The target is a PepSY domain-containing protein from a Gammaproteobacteria bacterium, and the sequence used may cover just one domain of it.

Target sequence: MVSPTWLLLPKLALAESDHDLARELKQAGDIMSLEKILEKAQQLHPGHVLEVELERKELRYIYEIETVDTRGNVWEMQFDAKTAELLNSNQEK

Starting minibinder: SSEEAERRLVKDNKKYFKELIEKNKGKSEEERRRIVERAIRYAIKVLKWFNPDADKYYEEFKKYL

Predicted structure:
């Protein structure tokens, strides 16, 4: 008789999204809230938030934030998700 | 708070949709509609960071189409 345990584990992994991962990491104290990251992004490049991604790069988590300003310039900012340190800022097309 | 951020994002997106409509009023209705619809889809994607039930906002946002 096969336990359904393996059904639960793969489904949890497949259902986990960047949002779910971020929630778990924030609760563990491993990353800052997205709200605080967005506040810093607005201070650097005021505008409308187009996209948010959470990526793992080497040994850290990175929030990637895209904004568009009133002139239509698109900015991509990368923040260390644990410290909120700005790691990179590039104007996109 | 997460709820405050969600509320602010909803307000910001509505302002953005209005700005897109104005900015693109020289384009065909078809092209303007596509631009706004894409913005709505992105808005919901961002809102899901704060509310997993953010698909509910489509009914409210589609009024800008």
């Amino acid at each position: 008789m096969v336990s359904p345990t393996w059904l639960l584990l793969p489904k949890l992994a497949l259902a986990e999204s960047d949002h779910d991962l971020a929630r778990e990491l924030k609760q563990a104290g491993d990353i800052m809230s997205l709200e605080k990251i967005l506040e810093k992004a607005q201070q650097l490049h005021p505008g409308h938030v187009l996209e948010v991604e959470l990526e793992r790069k080497e040994l850290r988590y990175i929030y990637e934030i895209e904004t568009v300003d009133t002139r239509g310039n698109v900015w991509e900012m990368q923040f260390d998700a644990k410290t909120a340190e700005l790691l990179n800022s590039n104007q996109e097309k | 708070s997460s709820e405050e951020a969600e509320r602010r994002l909803v307000k910001d997106n509505k302002k953005y949709f209005k700005e897109l409509i104005e900015k693109n009023k020289g384009k065909s209705e078809e092209e303007r509609r596509r631009i706004v619809e894409r913005a709505i889809r992105y808005a919901i994607k961002v809102l899901k960071w704060f509310n997993p039930d953010a698909d509910k906002y489509y009914e409210e946002f589609k009024k800008y189409l």

All structures and binding effects described here are predicted by computation, and none has been measured in a laboratory.

## Trial 1: F50Y

The swap F50Y, in the binder's second helix, ranks far worse than the starting design. In the parent, meaning the best design so far, F50 rests against L34, E35 and L38 on a target helix. With tyrosine there, the binder cannot be placed reliably on the target.

Tyrosine differs from phenylalanine only by a hydroxyl at the tip of the ring. Beside the target's leucines, that polar group may lack room or a hydrogen-bonding partner, though there is no dependable structure in which to check.

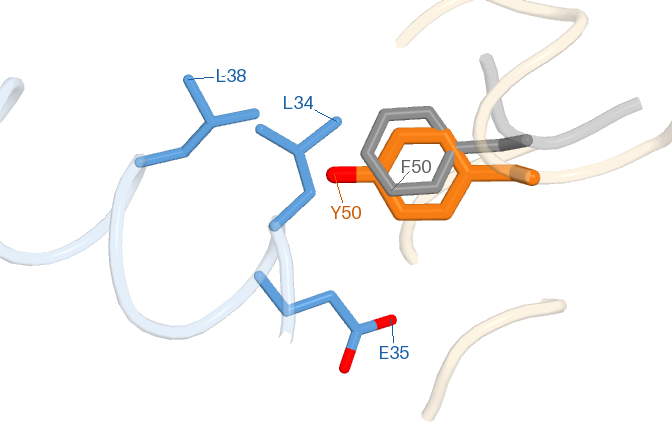
F50Y beside target L34, E35 and L38, with the old side chain in gray, the new one in orange and the target's residues in blue. Here and below, any dashes link polar atoms that lie close in one sampled model; a bond that most other predictions lack is treated as absent in the text.

## Trial 2: W49I

With W49I, one position earlier in the same helix, the design is expected to be a much weaker binder. The parent's W49 fills a broad site lined by target D18, H19, A22, L34, V52, E53, L54 and Y63, and it hydrogen-bonds to H19 and the backbone of V52. The isoleucine variant has no trustworthy bound arrangement.

Isoleucine is hydrophobic, but it is short and branches close to the backbone. It probably cannot span a site that takes a large, flat ring.

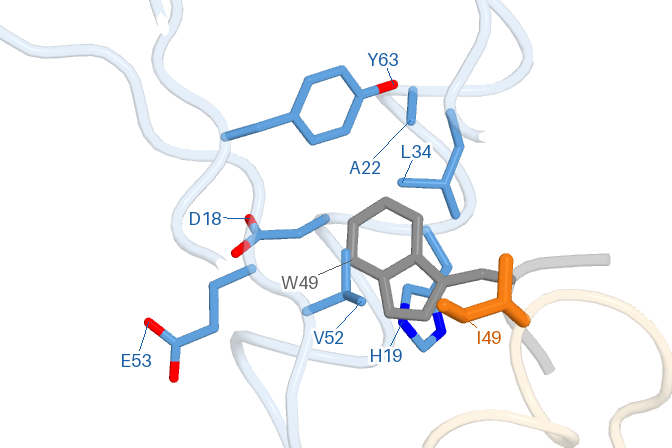
W49I among target D18, H19, A22, L34, V52, E53 and Y63.

## Trial 3: W49F

W49F ranks better than the parent. F49 keeps tryptophan's contacts with target D18, H19, A22, L34, V52 and Y63, while giving up E53, L54 and the hydrogen bonds. Elsewhere, binder S2 gains a backbone hydrogen bond to target E35, and binder V46 loses touch with target V49.

Tryptophan's hydrogen bonds are evidently dispensable. Taken with the isoleucine result, this suggests that the site wants an aromatic ring, and that the smaller ring may settle in more comfortably. W49F is carried forward in the new parent.

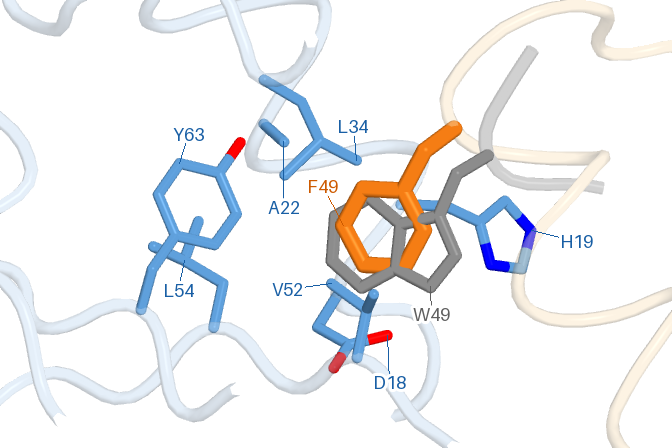
W49F among target D18, H19, A22, L34, V52, L54 and Y63.

## Trial 4: S1K

At the binder's N-terminus, S1K gives a design expected to bind more weakly than the parent. S1 makes a backbone hydrogen bond to target E35, whereas K1 only grazes that residue.

Lysine near glutamate might promise a salt bridge, but none appears. A long side chain on a mobile chain end is hard to hold in place, and here it seems to disturb the close approach to E35. The parent keeps S1.

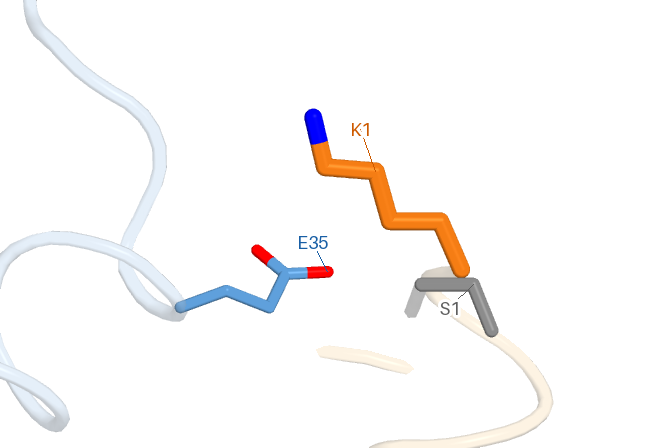
S1K near target E35.

## Trial 5: K48P

Placing proline in the second helix with K48P ranks far worse. Both the old lysine and the new proline touch target H19, but binder P52, in the following loop, loses its contact with target R23.

Proline has no backbone NH to donate to a helix, and its ring crowds the preceding turn. A plausible reading is that it distorts the segment that presents F49 and F50 and leads into the loop. Keeping the local contact is not enough.

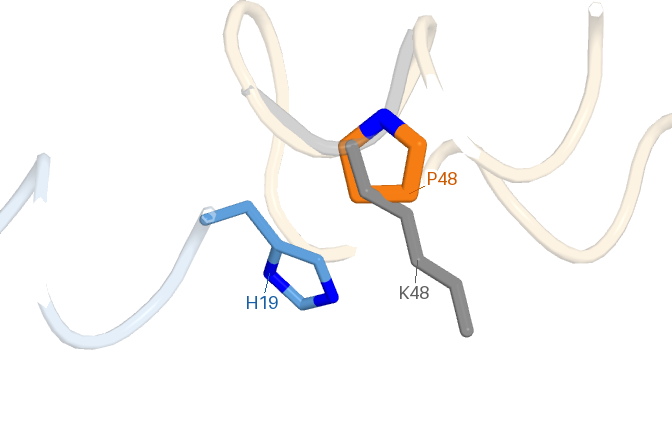
K48P beside target H19.

## Trial 6: S2K

A much weaker binder is predicted for S2K. In the parent, S2 sits at the start of the first helix and makes a backbone hydrogen bond to target E35. With lysine, no convincing complex emerges.

The old contact does not explain so large a loss. Lysine may be too bulky this close to the target, and its positive charge is generally unfavorable at a helix's N-terminal end.

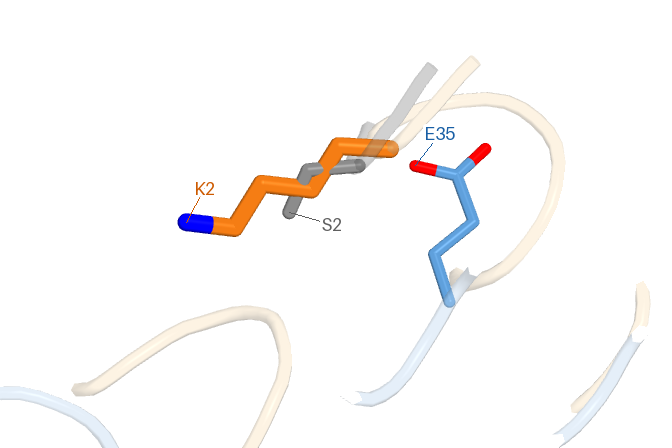
S2K near target E35.

## Trial 7: P52I

The loop swap P52I ranks far below the parent. P52 lies against target R23, and once it becomes isoleucine the binder's position on the target is uncertain.

Both side chains are nonpolar, but only proline locks the backbone angle. Its likely job is to shape the loop just past the binder's F49 and F50, which isoleucine cannot do in the same way.

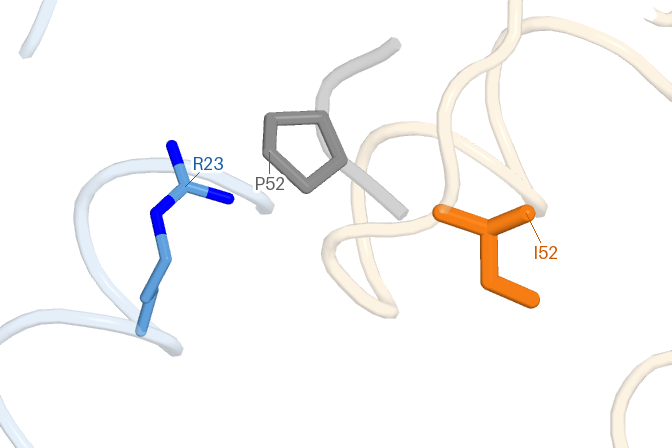
P52I near target R23, with the variant laid onto the parent's pose.

## Trial 8: L9R

L9R, in the first helix, is expected to weaken binding greatly. L9 only brushes target V49, while R9 forms a salt bridge with target E35. At the same time, binder S2 loses its backbone hydrogen bond to E35, A5 loses its contact with E35, and N13 no longer nestles against target H48.

The arginine appears to compete for a glutamate that is already engaged, shifting the first helix as it does so. A new salt bridge has to be weighed against the contacts it displaces.

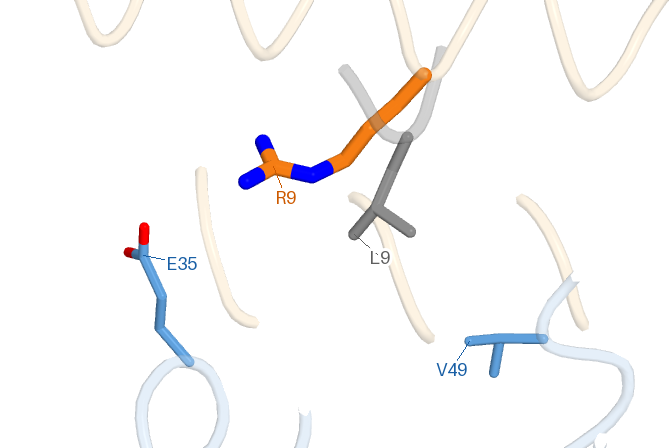
L9R with target E35 and V49.

## Trial 9: Y42R

With Y42R, in the second helix, the design is expected to be a stronger binder than the parent. Y42 simply leans on target E51. R42 forms salt bridges with both E51 and E66, which lie on the target's strands.

Arginine's long side chain ends in a broad, positively charged group that suits a pair of carboxylates. In contrast to L9R, no contacts are lost elsewhere, which probably lets the charge pairing pay off. The parent now carries W49F/Y42R.

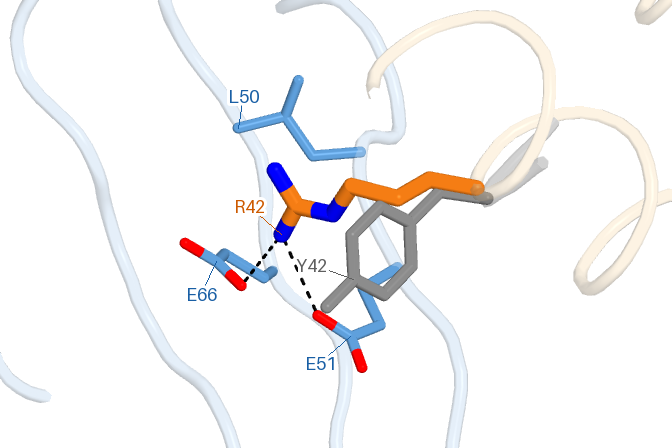
Y42R with target L50, E51 and E66.

## Trial 10: P52F

P52F ranks far worse than this new parent. Proline's contact with target R23 disappears, and F52 finds no lasting partner. The binder also loses K48's backbone hydrogen bond to R23 and A5's contact with target E35. In exchange, binder R42 lies more closely against target E51, K45 forms a salt bridge with D18, and F49 reaches L54.

These scattered changes suggest that the binder has shifted, and the gains do not compensate. Since both a branched and an aromatic replacement fare badly, proline's hold on the loop is the likelier requirement.

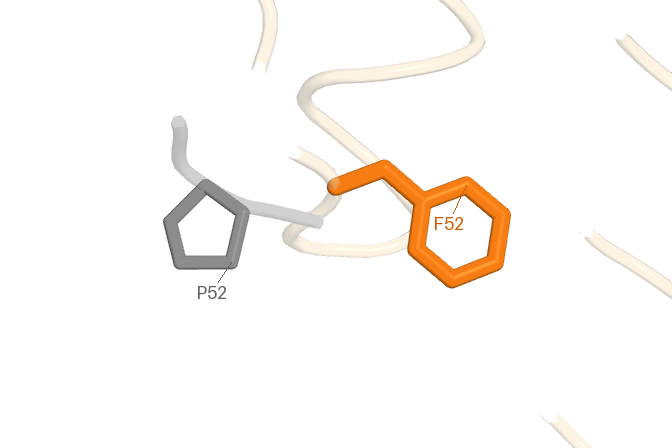
P52F, with the old binder laid onto the new pose and no target residue close enough to be drawn.

## Trial 11: A5G

The first-helix swap A5G leaves the ranking about the same. A5 sits against target E35, and glycine, lacking the methyl group, hardly reaches it.

This small contact seems to contribute little by itself. Its disappearance with L9R and P52F may therefore be a symptom of wider movement. The parent keeps A5.

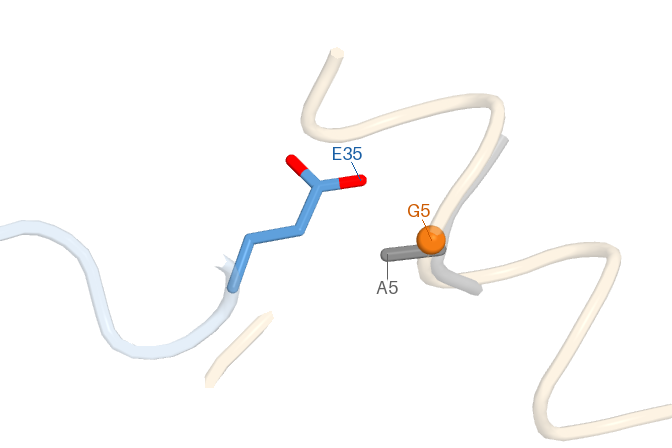
A5G near target E35.

## Trial 12: K45R

Expected binding is essentially unchanged by K45R, in the second helix. Lysine and arginine alike make only glancing contact with target E51. Farther away, binder Y16 loses its contact with target V68.

The swap preserves the charge and creates no salt bridge. Arginine near an acidic residue apparently helps only when the geometry lets the two pair, as at position 42. K45 stays.

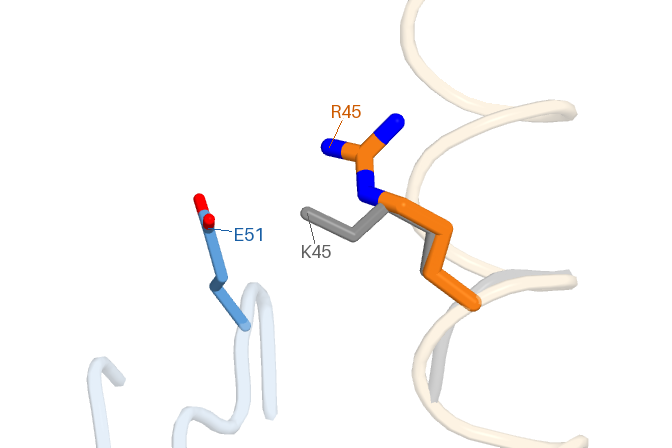
K45R near target E51.

## Trial 13: F50L

F50L ranks about level with the parent. Leucine keeps phenylalanine's contacts with target L34 and E35, though it falls short of L38.

This position evidently does not need an aromatic ring. A smaller nonpolar side chain serves about as well, which supports the inference that tyrosine's trouble lies in its hydroxyl. With nothing gained, F50 is retained.

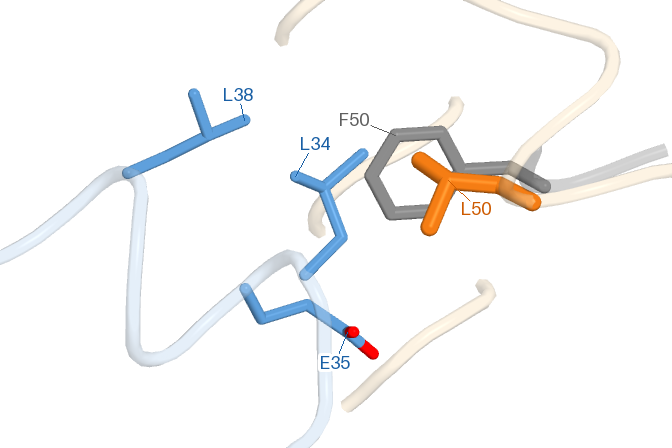
F50L beside target L34, E35 and L38.

## Trial 14: D12S

D12S, in the first helix, is predicted to bind about as strongly as the parent. D12 scarcely meets target H48, whereas S12 hydrogen-bonds to it. Binder L9 also comes into firmer contact with target V49.

The added contacts bring no clear benefit. Perhaps the new hydrogen bond merely replaces one that each partner could make with water. The swap is not carried forward.

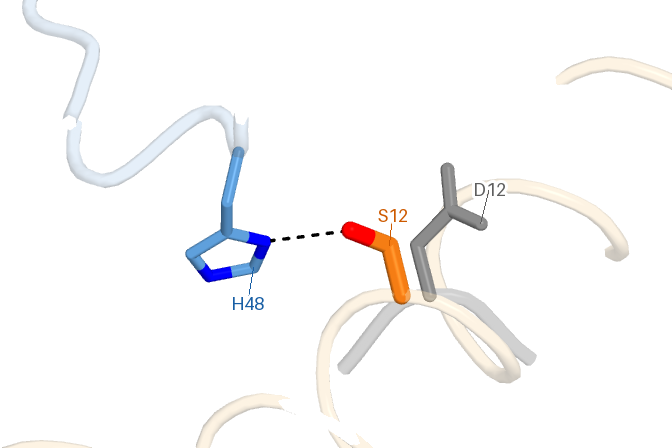
D12S beside target H48.

## Trial 15: S2G

The ranking hardly moves with S2G. Serine's backbone hydrogen bond to target E35 gives way to a faint contact from glycine.

Neither that bond nor the serine side chain appears essential. The large loss with S2K is thus more plausibly due to the bulk or charge that lysine adds than to anything it removes. The parent keeps S2.

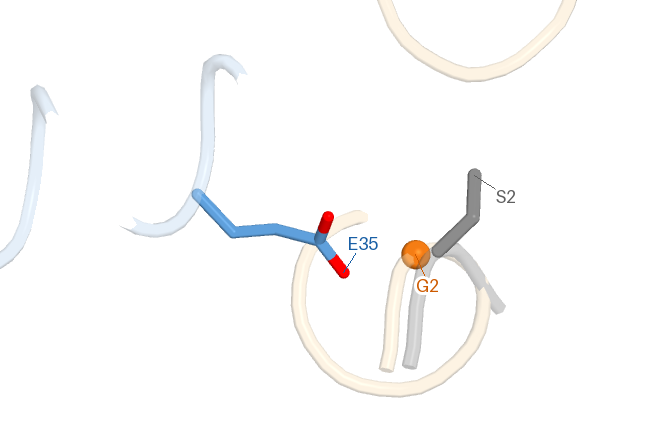
S2G near target E35.

## Trial 16: Y16I

For Y16I, in the first helix, the expectation is a much weaker binder. Y16 stretches across target H48, L50 and V68, but isoleucine reaches only H48. Binder N13 loses both its hydrogen bond and its close fit with H48, and A5 leaves target E35. New contacts from binder L9 to target V49 and from D12 to H48 do not make up for this.

Tyrosine's long, flat side chain probably seats the first helix on the target's strands, and the shorter isoleucine lets it slip. Y16 is kept.

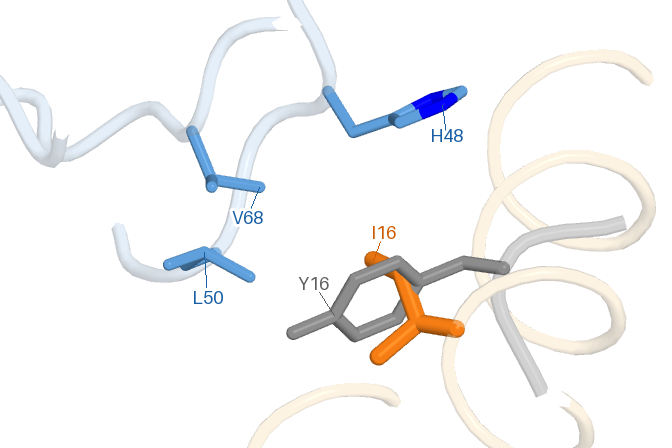
Y16I with target H48, L50 and V68.

## What the target wants

The best design overall is W49F/Y42R. It ranks far better than the starting design, and its interface is predicted with confidence.

Final sequence: SSEEAERRLVKDNKKYFKELIEKNKGKSEEERRRIVERAIRRAIKVLKFFNPDADKYYEEFKKYL

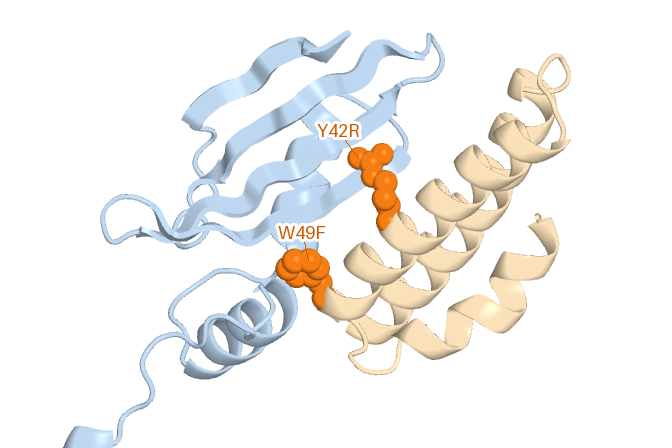
The whole final complex, with the target in pale blue, the binder in pale orange and the side chains changed by W49F/Y42R as orange spheres.

The predictions favor an aromatic ring at binder position 49, in the site formed around target H19, A22, L34, V52 and Y63, with phenylalanine preferred to tryptophan. Position 50 calls for a nonpolar side chain, phenylalanine or leucine, against the target helix bearing L34 and E35. Along the target's strands, the favored choices are arginine at binder position 42, paired with E51 and E66, and tyrosine at position 16, covering H48, L50 and V68. Proline at position 52, beside target R23, appears to hold the loop in a useful shape.

The tested swaps at binder positions 5, 12 and 45, like glycine at position 2, make little difference. The predictions argue against isoleucine at 16 or 49, tyrosine at 50, proline at 48, and isoleucine or phenylalanine in place of P52. They also disfavor lysine at 1 or 2 and arginine at 9, despite the nearby negative charge of target E35. Added positive charge is favored where it meets the target's E51 and E66 without unsettling the rest of the interface.